A protein surface that mixes exposed hydrophobic side chains with charged ones poses a double problem. A binder must shield the greasy groups from water without stranding the charges beside them. The site considered here, on a TfoX N-terminal domain-containing protein from Anatilimnocola, was of this kind, and the binder was a 65-residue helical miniprotein. All structures and binding outcomes below came from prediction, not from measurement.

Target sequence: MVHNKLLRSFFVVQGSFRMPVSLTFRQWVRDQLQPSVRGLRDRSMFGGVGIYAGDWFFALLAEDRLYLKVDDSNRADFVAAGMGPFHPFGDDRLVMQYYEVPLEVIEKQALLAAWAAKAIAVAMAAKKPKKSVISKPAKSQNKIQKKTTRKTPSR

Starting binder sequence: QEEEEEEENMTMKEFKEELEFLTDGNPSKYGIVLELLEEEYKKNPGNIRLRSRIRMARRIIKAAQ

In silico complex, binder last:
Amino acid sequence: MVHNKLLRSFFVVQGSFRMPVSLTFRQWVRDQLQPSVRGLRDRSMFGGVGIYAGDWFFALLAEDRLYLKVDDSNRADFVAAGMGPFHPFGDDRLVMQYYEVPLEVIEKQALLAAWAAKAIAVAMAAKKPKKSVISKPAKSQNKIQKKTTRKTPSR
Amino acid sequence: QEEEEEEENMTMKEFKEELEFLTDGNPSKYGIVLELLEEEYKKNPGNIRLRSRIRMARRIIKAAQ
């Protein structure tokens, strides 16, 4: 909180998408998530740290705060805790669908695990339809018409 | 001239990824990002990174119109 103003300015001015998250905070969050998140990975990105469960991007770190991916299914938990969305510029005109996790949740691995599981489900529900495979299956759904017609031997 | 396009595309690709991340892939919000960048530039005139991002945002928005 106290350094919030400074971090926001640094976040924007210094190429806003790679602002430093302290190594101590990054390691702490990773330690708290590790027992419950299969395939936990983190990587520096866009002025912060992106956090994945396998291929599912479900959380980010910015300004030494943890944010989890949110939709209508889990937003109420955050609002009830008095938490709000990430503002990359510190301005209400741009908010991301990632809400801050209260410290008391981060401190308790079992509680954090429950919140993280919901965020992972949100990320999975938001995934794009089979990008690498879609070019084939999208055509196949297709196909019953043209393809079958094409290979329709009744010709 | 248009060879710069390849280097610009590389830099432009990185900024476009940042822009898509910030806006959750919603192009209607690109203008908001530009406004915010311009406001920061007014506070820090001469910041070449901000000016570069502003320039790239303008090009992406123009191309998407």

In the starting model, Phe21 on the binder's first helix lay against the target's Met45, Phe57, Leu60 and Met96. From the second helix, Val33, Leu36 and Leu37 gathered around the target's Phe89, while Glu35 and Glu39 formed salt bridges with its Arg93. This design served as the current lead at the outset.

The first mutant combined Glu17Trp and Glu40Ile, and was predicted to bind on a par with the current lead. Both glutamates had only grazed the target. The tryptophan now covered the target's Met45 and Phe57, and the isoleucine its Val12 and Phe89, but the binder shifted and its Leu36 left the target's Leu94. Gains and losses may have cancelled, and neither change was kept.

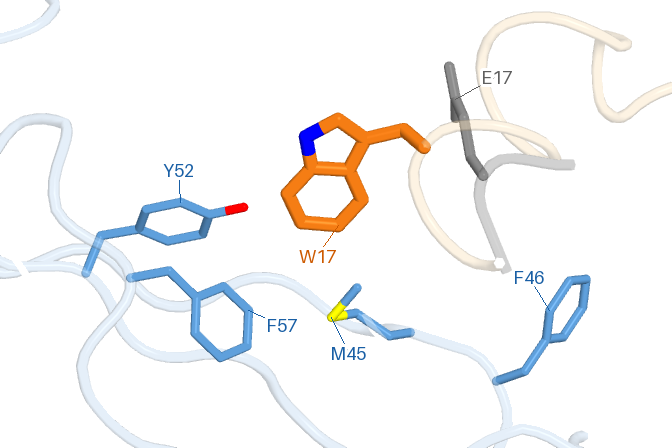
Glu17Trp near the target's Met45, Phe46 and Phe57, with the old side chain gray, the new one orange and target residues blue. Here and below, any dashes link polar atoms that lie close in one sampled model; the text counts only contacts that most of the models share.

For Asp24Glu with Glu40Gln, the computed affinity was higher than that of the current lead. Asp24, in a binder loop, had made no steady contact. One methylene longer, Glu24 lay against the target's Met96 and Gln97 and hydrogen-bonded to the Gln97 backbone. The neutral Gln40 settled on the target's Phe89. Either change could have been responsible, and both were carried forward in what became the current lead.

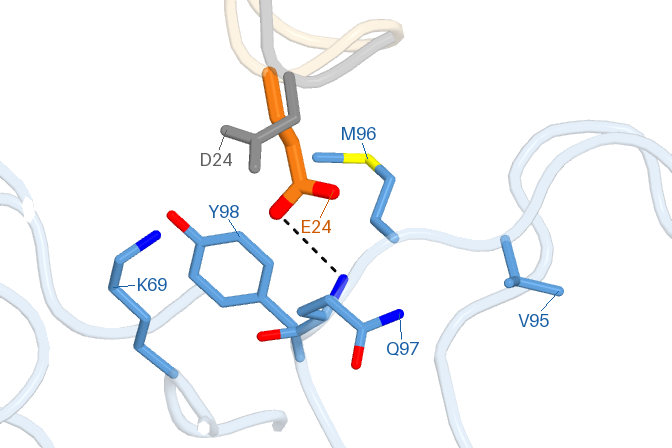
Asp24Glu beside the target's Met96, Gln97 and Tyr98.

With Glu18Arg and Leu36Lys in place, the modelled binder fell far short of the current lead. Position 18 still touched the target's Phe46. Lys36 gained a salt bridge to the target's Asp91 but brought its positive charge close to Arg93, and the binder's Leu37 came away from Phe89. The new ion pair probably could not repay the repulsion and lost packing.

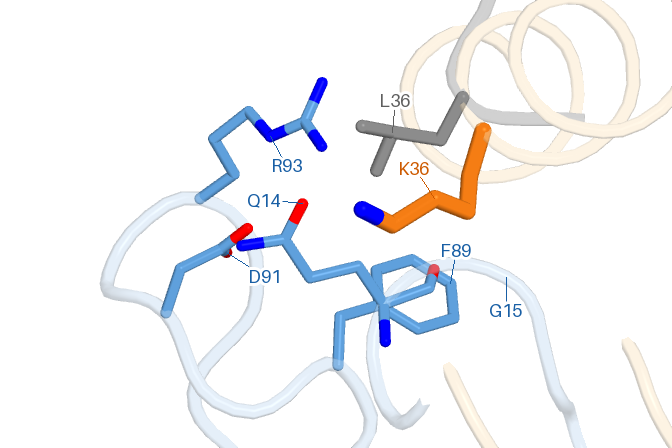
Leu36Lys among the target's Phe89, Asp91 and Arg93, with the old binder laid onto the new pose.

Carrying Glu14Tyr, Leu36Tyr and Gln40Tyr, the binder was expected to attach less firmly. Tyr14 added packing and a backbone hydrogen bond at the target's Phe46, Tyr36 stayed against Phe89, and Tyr40 moved from Phe89 to Val12. However, the binder's Glu35 lost its salt bridge and Leu37 its hold on Phe89, suggesting that the bulky rings had displaced the second helix.

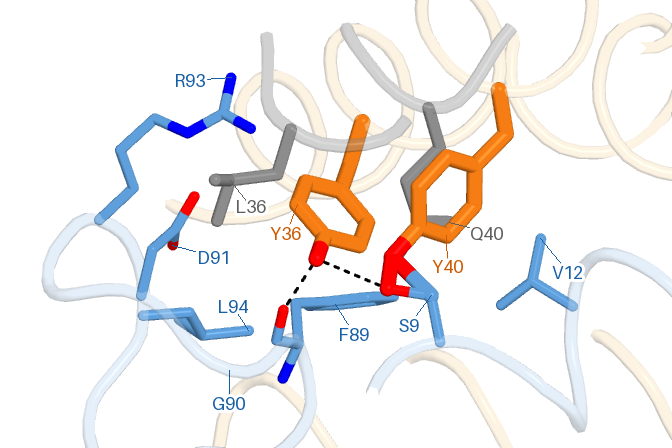
Leu36Tyr and Gln40Tyr near the target's Val12, Phe89, Asp91 and Arg93.

When Leu36Trp and Arg49Leu were tried, predicted binding dropped. Position 49, in the third helix, had no steady contact in either form. Leu36 had touched the target's Phe89, Asp91 and Leu94, whereas the larger tryptophan reached only Phe89. Although the first helix gained contacts, the Glu35 salt bridge and Leu37 packing again disappeared, consistent with limited room at position 36.

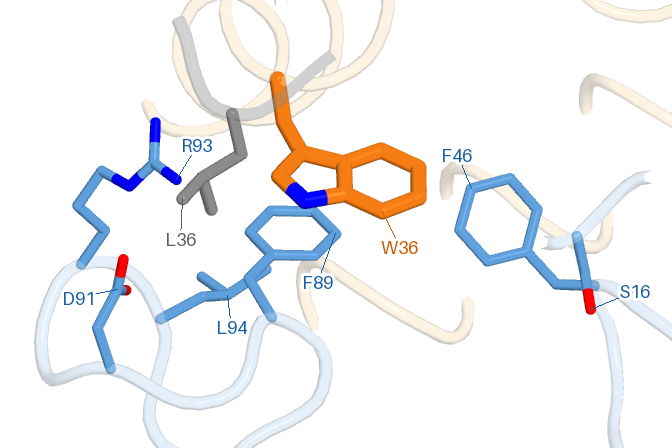
Leu36Trp near the target's Phe89, Asp91, Arg93 and Leu94.

With Glu24Ala and Leu37Ile, binding was expected to decrease relative to the current lead. Ile37 still met the target's Phe89, but Ala24 lost the packing on Met96 and Gln97 along with the hydrogen bond. Shortening position 24 was the likelier cause, although the branched isoleucine may have contributed.

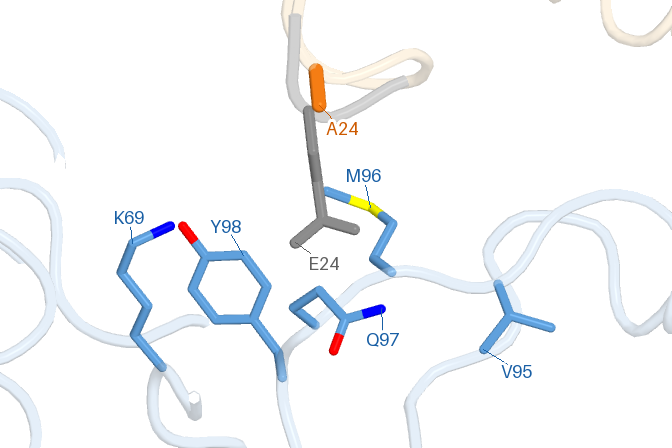
Glu24Ala beside the target's Met96 and Gln97.

The combination of Leu22Val, Glu24Lys and Gln40Ala made the binder far inferior in the prediction, and no reliable complex emerged. Leu22 had rested on the target's Pro88 and Phe89, and Gln40 on Phe89, so both changes trimmed side chains at the interface. Lysine, meanwhile, could not accept a hydrogen bond as glutamate can. These effects could not be separated.

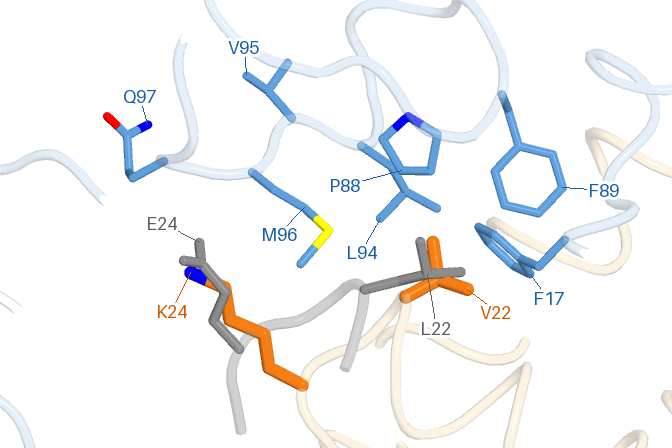
Leu22Val and Glu24Lys with the target's Pro88, Phe89, Met96 and Gln97.

The modelled affinity of the Lys29Gln, Leu37Pro and Arg53Met mutant was far lower than that of the current lead, again without a dependable binding arrangement. Lys29 and Arg53 had made little or no contact, but Leu37 had leaned on the target's Phe89. Proline lacks the amide hydrogen that a helix needs, so distortion of the second helix was a plausible explanation.

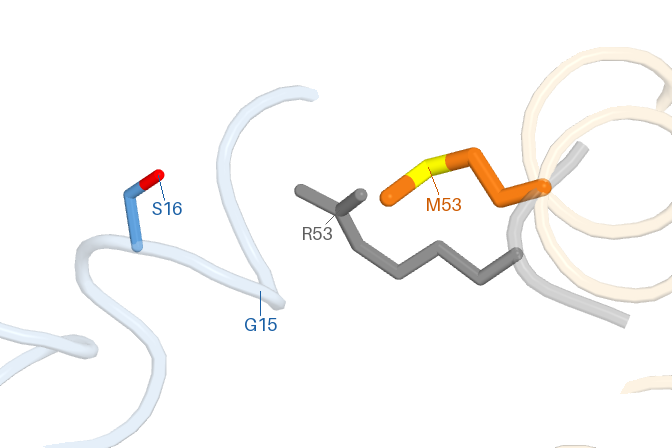
Arg53Met near the target's Gly15 and Ser16, with the mutant laid onto the earlier design's pose.

With Glu7Gln, Glu18Leu and Leu22Met, the binder was predicted to outbind the current lead. Gln7 stayed clear of the target. Leu18 kept the contact with the target's Phe46, Met22 kept those with Pro88 and Phe89, and both now reached Phe17. The binder's Leu50 also met the target's Gly15. Fuller hydrophobic coverage of the aromatic rings may have helped, and this mutant became the current lead, with all three changes retained.

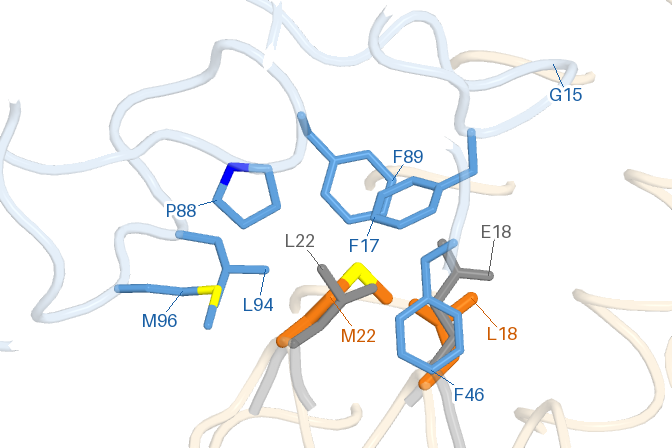
Leu22Met and Glu18Leu among the target's Phe17, Phe46, Pro88 and Phe89.

Bearing Glu14Ser, Phe21Met and Arg49Leu, the binder was computed to hold the target less firmly. Positions 14 and 49 gave up only marginal contacts. Met21 retained the target's Phe57 and Met96 but lost Met45, and the binder's Leu18 and Met22 both slipped off Phe17. A flexible chain presumably filled this hydrophobic patch less well than a flat ring.

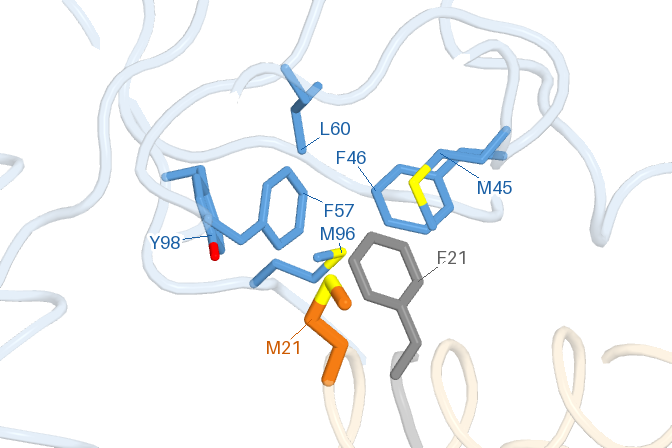
Phe21Met near the target's Met45, Phe57, Leu60 and Met96.

On introducing Leu36Gln and Glu39Ser, modelled binding fell sharply. Gln36 remained on the target's Phe89 and hydrogen-bonded to Asp91 and Arg93. Ser39 relieved the like-charge approach to Asp91 but gave up the salt bridge to Arg93. The new hydrogen bonds, which must compete with water, seemed a poor exchange for a hydrophobic side chain and an ion pair.

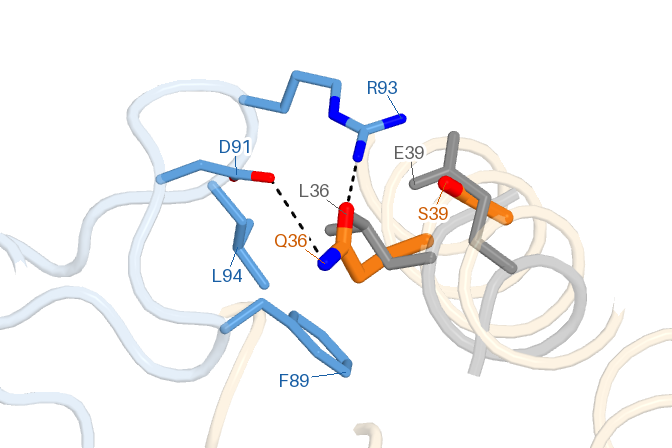
Leu36Gln and Glu39Ser beside the target's Phe89, Asp91 and Arg93.

For Leu18Glu with Met22Ile, binding was expected to stay about level with the current lead, which was retained. Glu18 touched the target's Val12 and Phe46, while Ile22 lay on Pro88, Leu94 and Met96. Neither reached Phe17, so contact with that ring appeared to be replaceable by packing elsewhere.

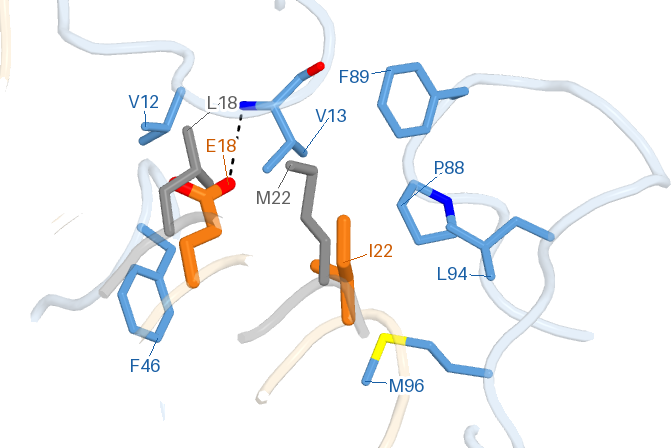
Met22Ile and Leu18Glu with the target's Val12, Phe46, Pro88, Leu94 and Met96.

Glu24Lys together with Leu36Ile left the predicted binding far inferior to that of the current lead. Ile36 preserved the contacts with the target's Phe89 and Asp91 and added Arg93. Lys24, by contrast, only brushed Gln97, having lost both the packing and the backbone hydrogen bond. This pointed to position 24, though it did not clear the isoleucine.

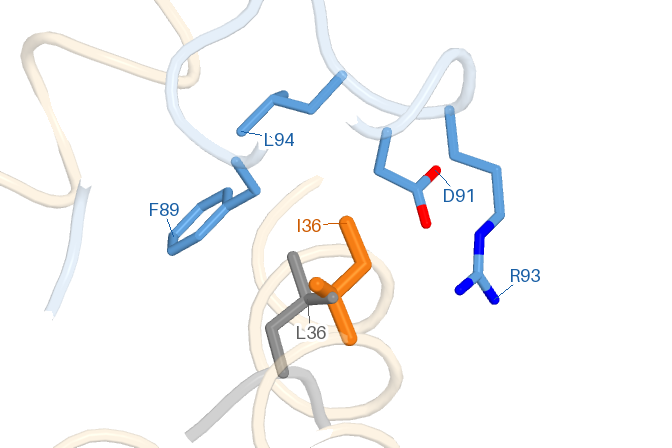
Leu36Ile near the target's Phe89, Asp91 and Arg93.

The computed affinity of the Glu6Arg, Phe21Ile and Val33Gly mutant was far lower, and the binder could not be placed reliably. In the current lead, Glu6 paired with the target's Arg18, a partner that arginine would repel. The other changes removed the ring facing the target's Met45, Phe57 and Met96 and a side chain touching Phe89, while glycine may also have loosened the helix.

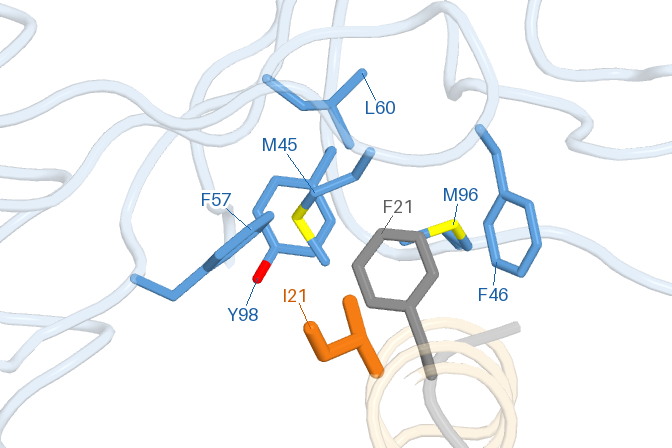
Phe21Ile with the target's Met45, Phe57 and Met96.

With Glu8Asp, Glu24Lys and Glu35Arg, the binder was predicted to underperform the current lead by a wide margin, and its position was uncertain. Glu8 had formed a salt bridge with the target's Arg18, and Glu35 with Arg93. Shortening one acid and reversing the charge of the other probably compounded the loss of Glu24 from beside the target's Gln97.

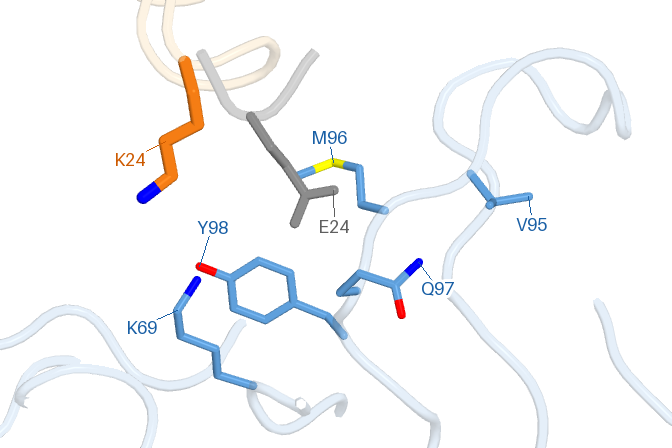
Glu24Lys near the target's Met96 and Gln97, with the mutant laid onto the earlier design's pose.

Carrying Met22Asp, Leu36Val and Arg49Leu, the binder was expected to attach far less firmly, and no trustworthy complex was obtained. Aspartate put a charge where methionine had lain among the target's Phe17, Pro88 and Phe89, a likely penalty because burying a carboxylate is costly. Valine also shortened the reach toward Phe89, whereas Arg49 had only skimmed the target's Ser16.

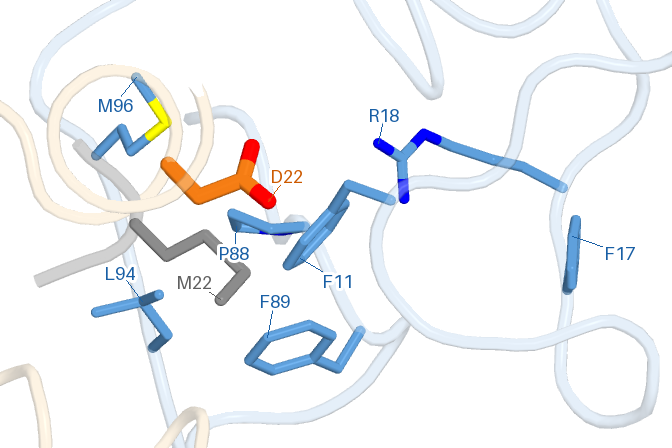
Met22Asp with the target's Phe17, Pro88 and Phe89.

The best design overall therefore carried Glu7Gln, Glu18Leu, Leu22Met, Asp24Glu and Glu40Gln. It was predicted to bind far better than the starting design, with a confidently modelled interface in which Gln40 also hydrogen-bonded to the backbone of the target's Gly15.

Final binder sequence: QEEEEEQENMTMKEFKELLEFMTEGNPSKYGIVLELLEEQYKKNPGNIRLRSRIRMARRIIKAAQ

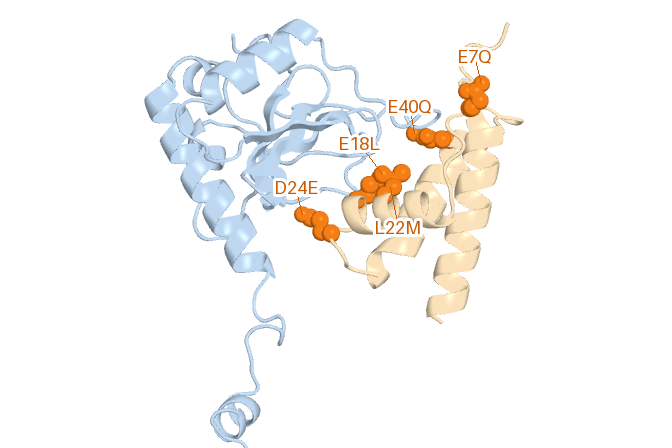
The whole final complex, with the target pale blue, the binder pale orange and side chains that differ from the start as orange spheres.

Because changes were always made in groups, preferences at single positions remained inferences. The predictions favored a hydrophobic center, with binder Phe21 against the target's Met45, Phe57 and Met96, a nonpolar residue at position 22 beside Pro88, and Val33, Leu36 and Leu37 around Phe89. Every mutant that replaced Leu36 fared worse, whereas position 18 accommodated leucine or glutamate. Around this center, the models favored Glu24 reaching the backbone of the target's Gln97, Gln40 beside Phe89, and acidic side chains at positions 35 and 39 facing the target's Arg93 and at 6 and 8 facing its Arg18. They disfavored mutants that shortened Glu24, turned those acids positive, put charge at position 22, crowded position 36 with an aromatic ring, or introduced proline or glycine into the second helix.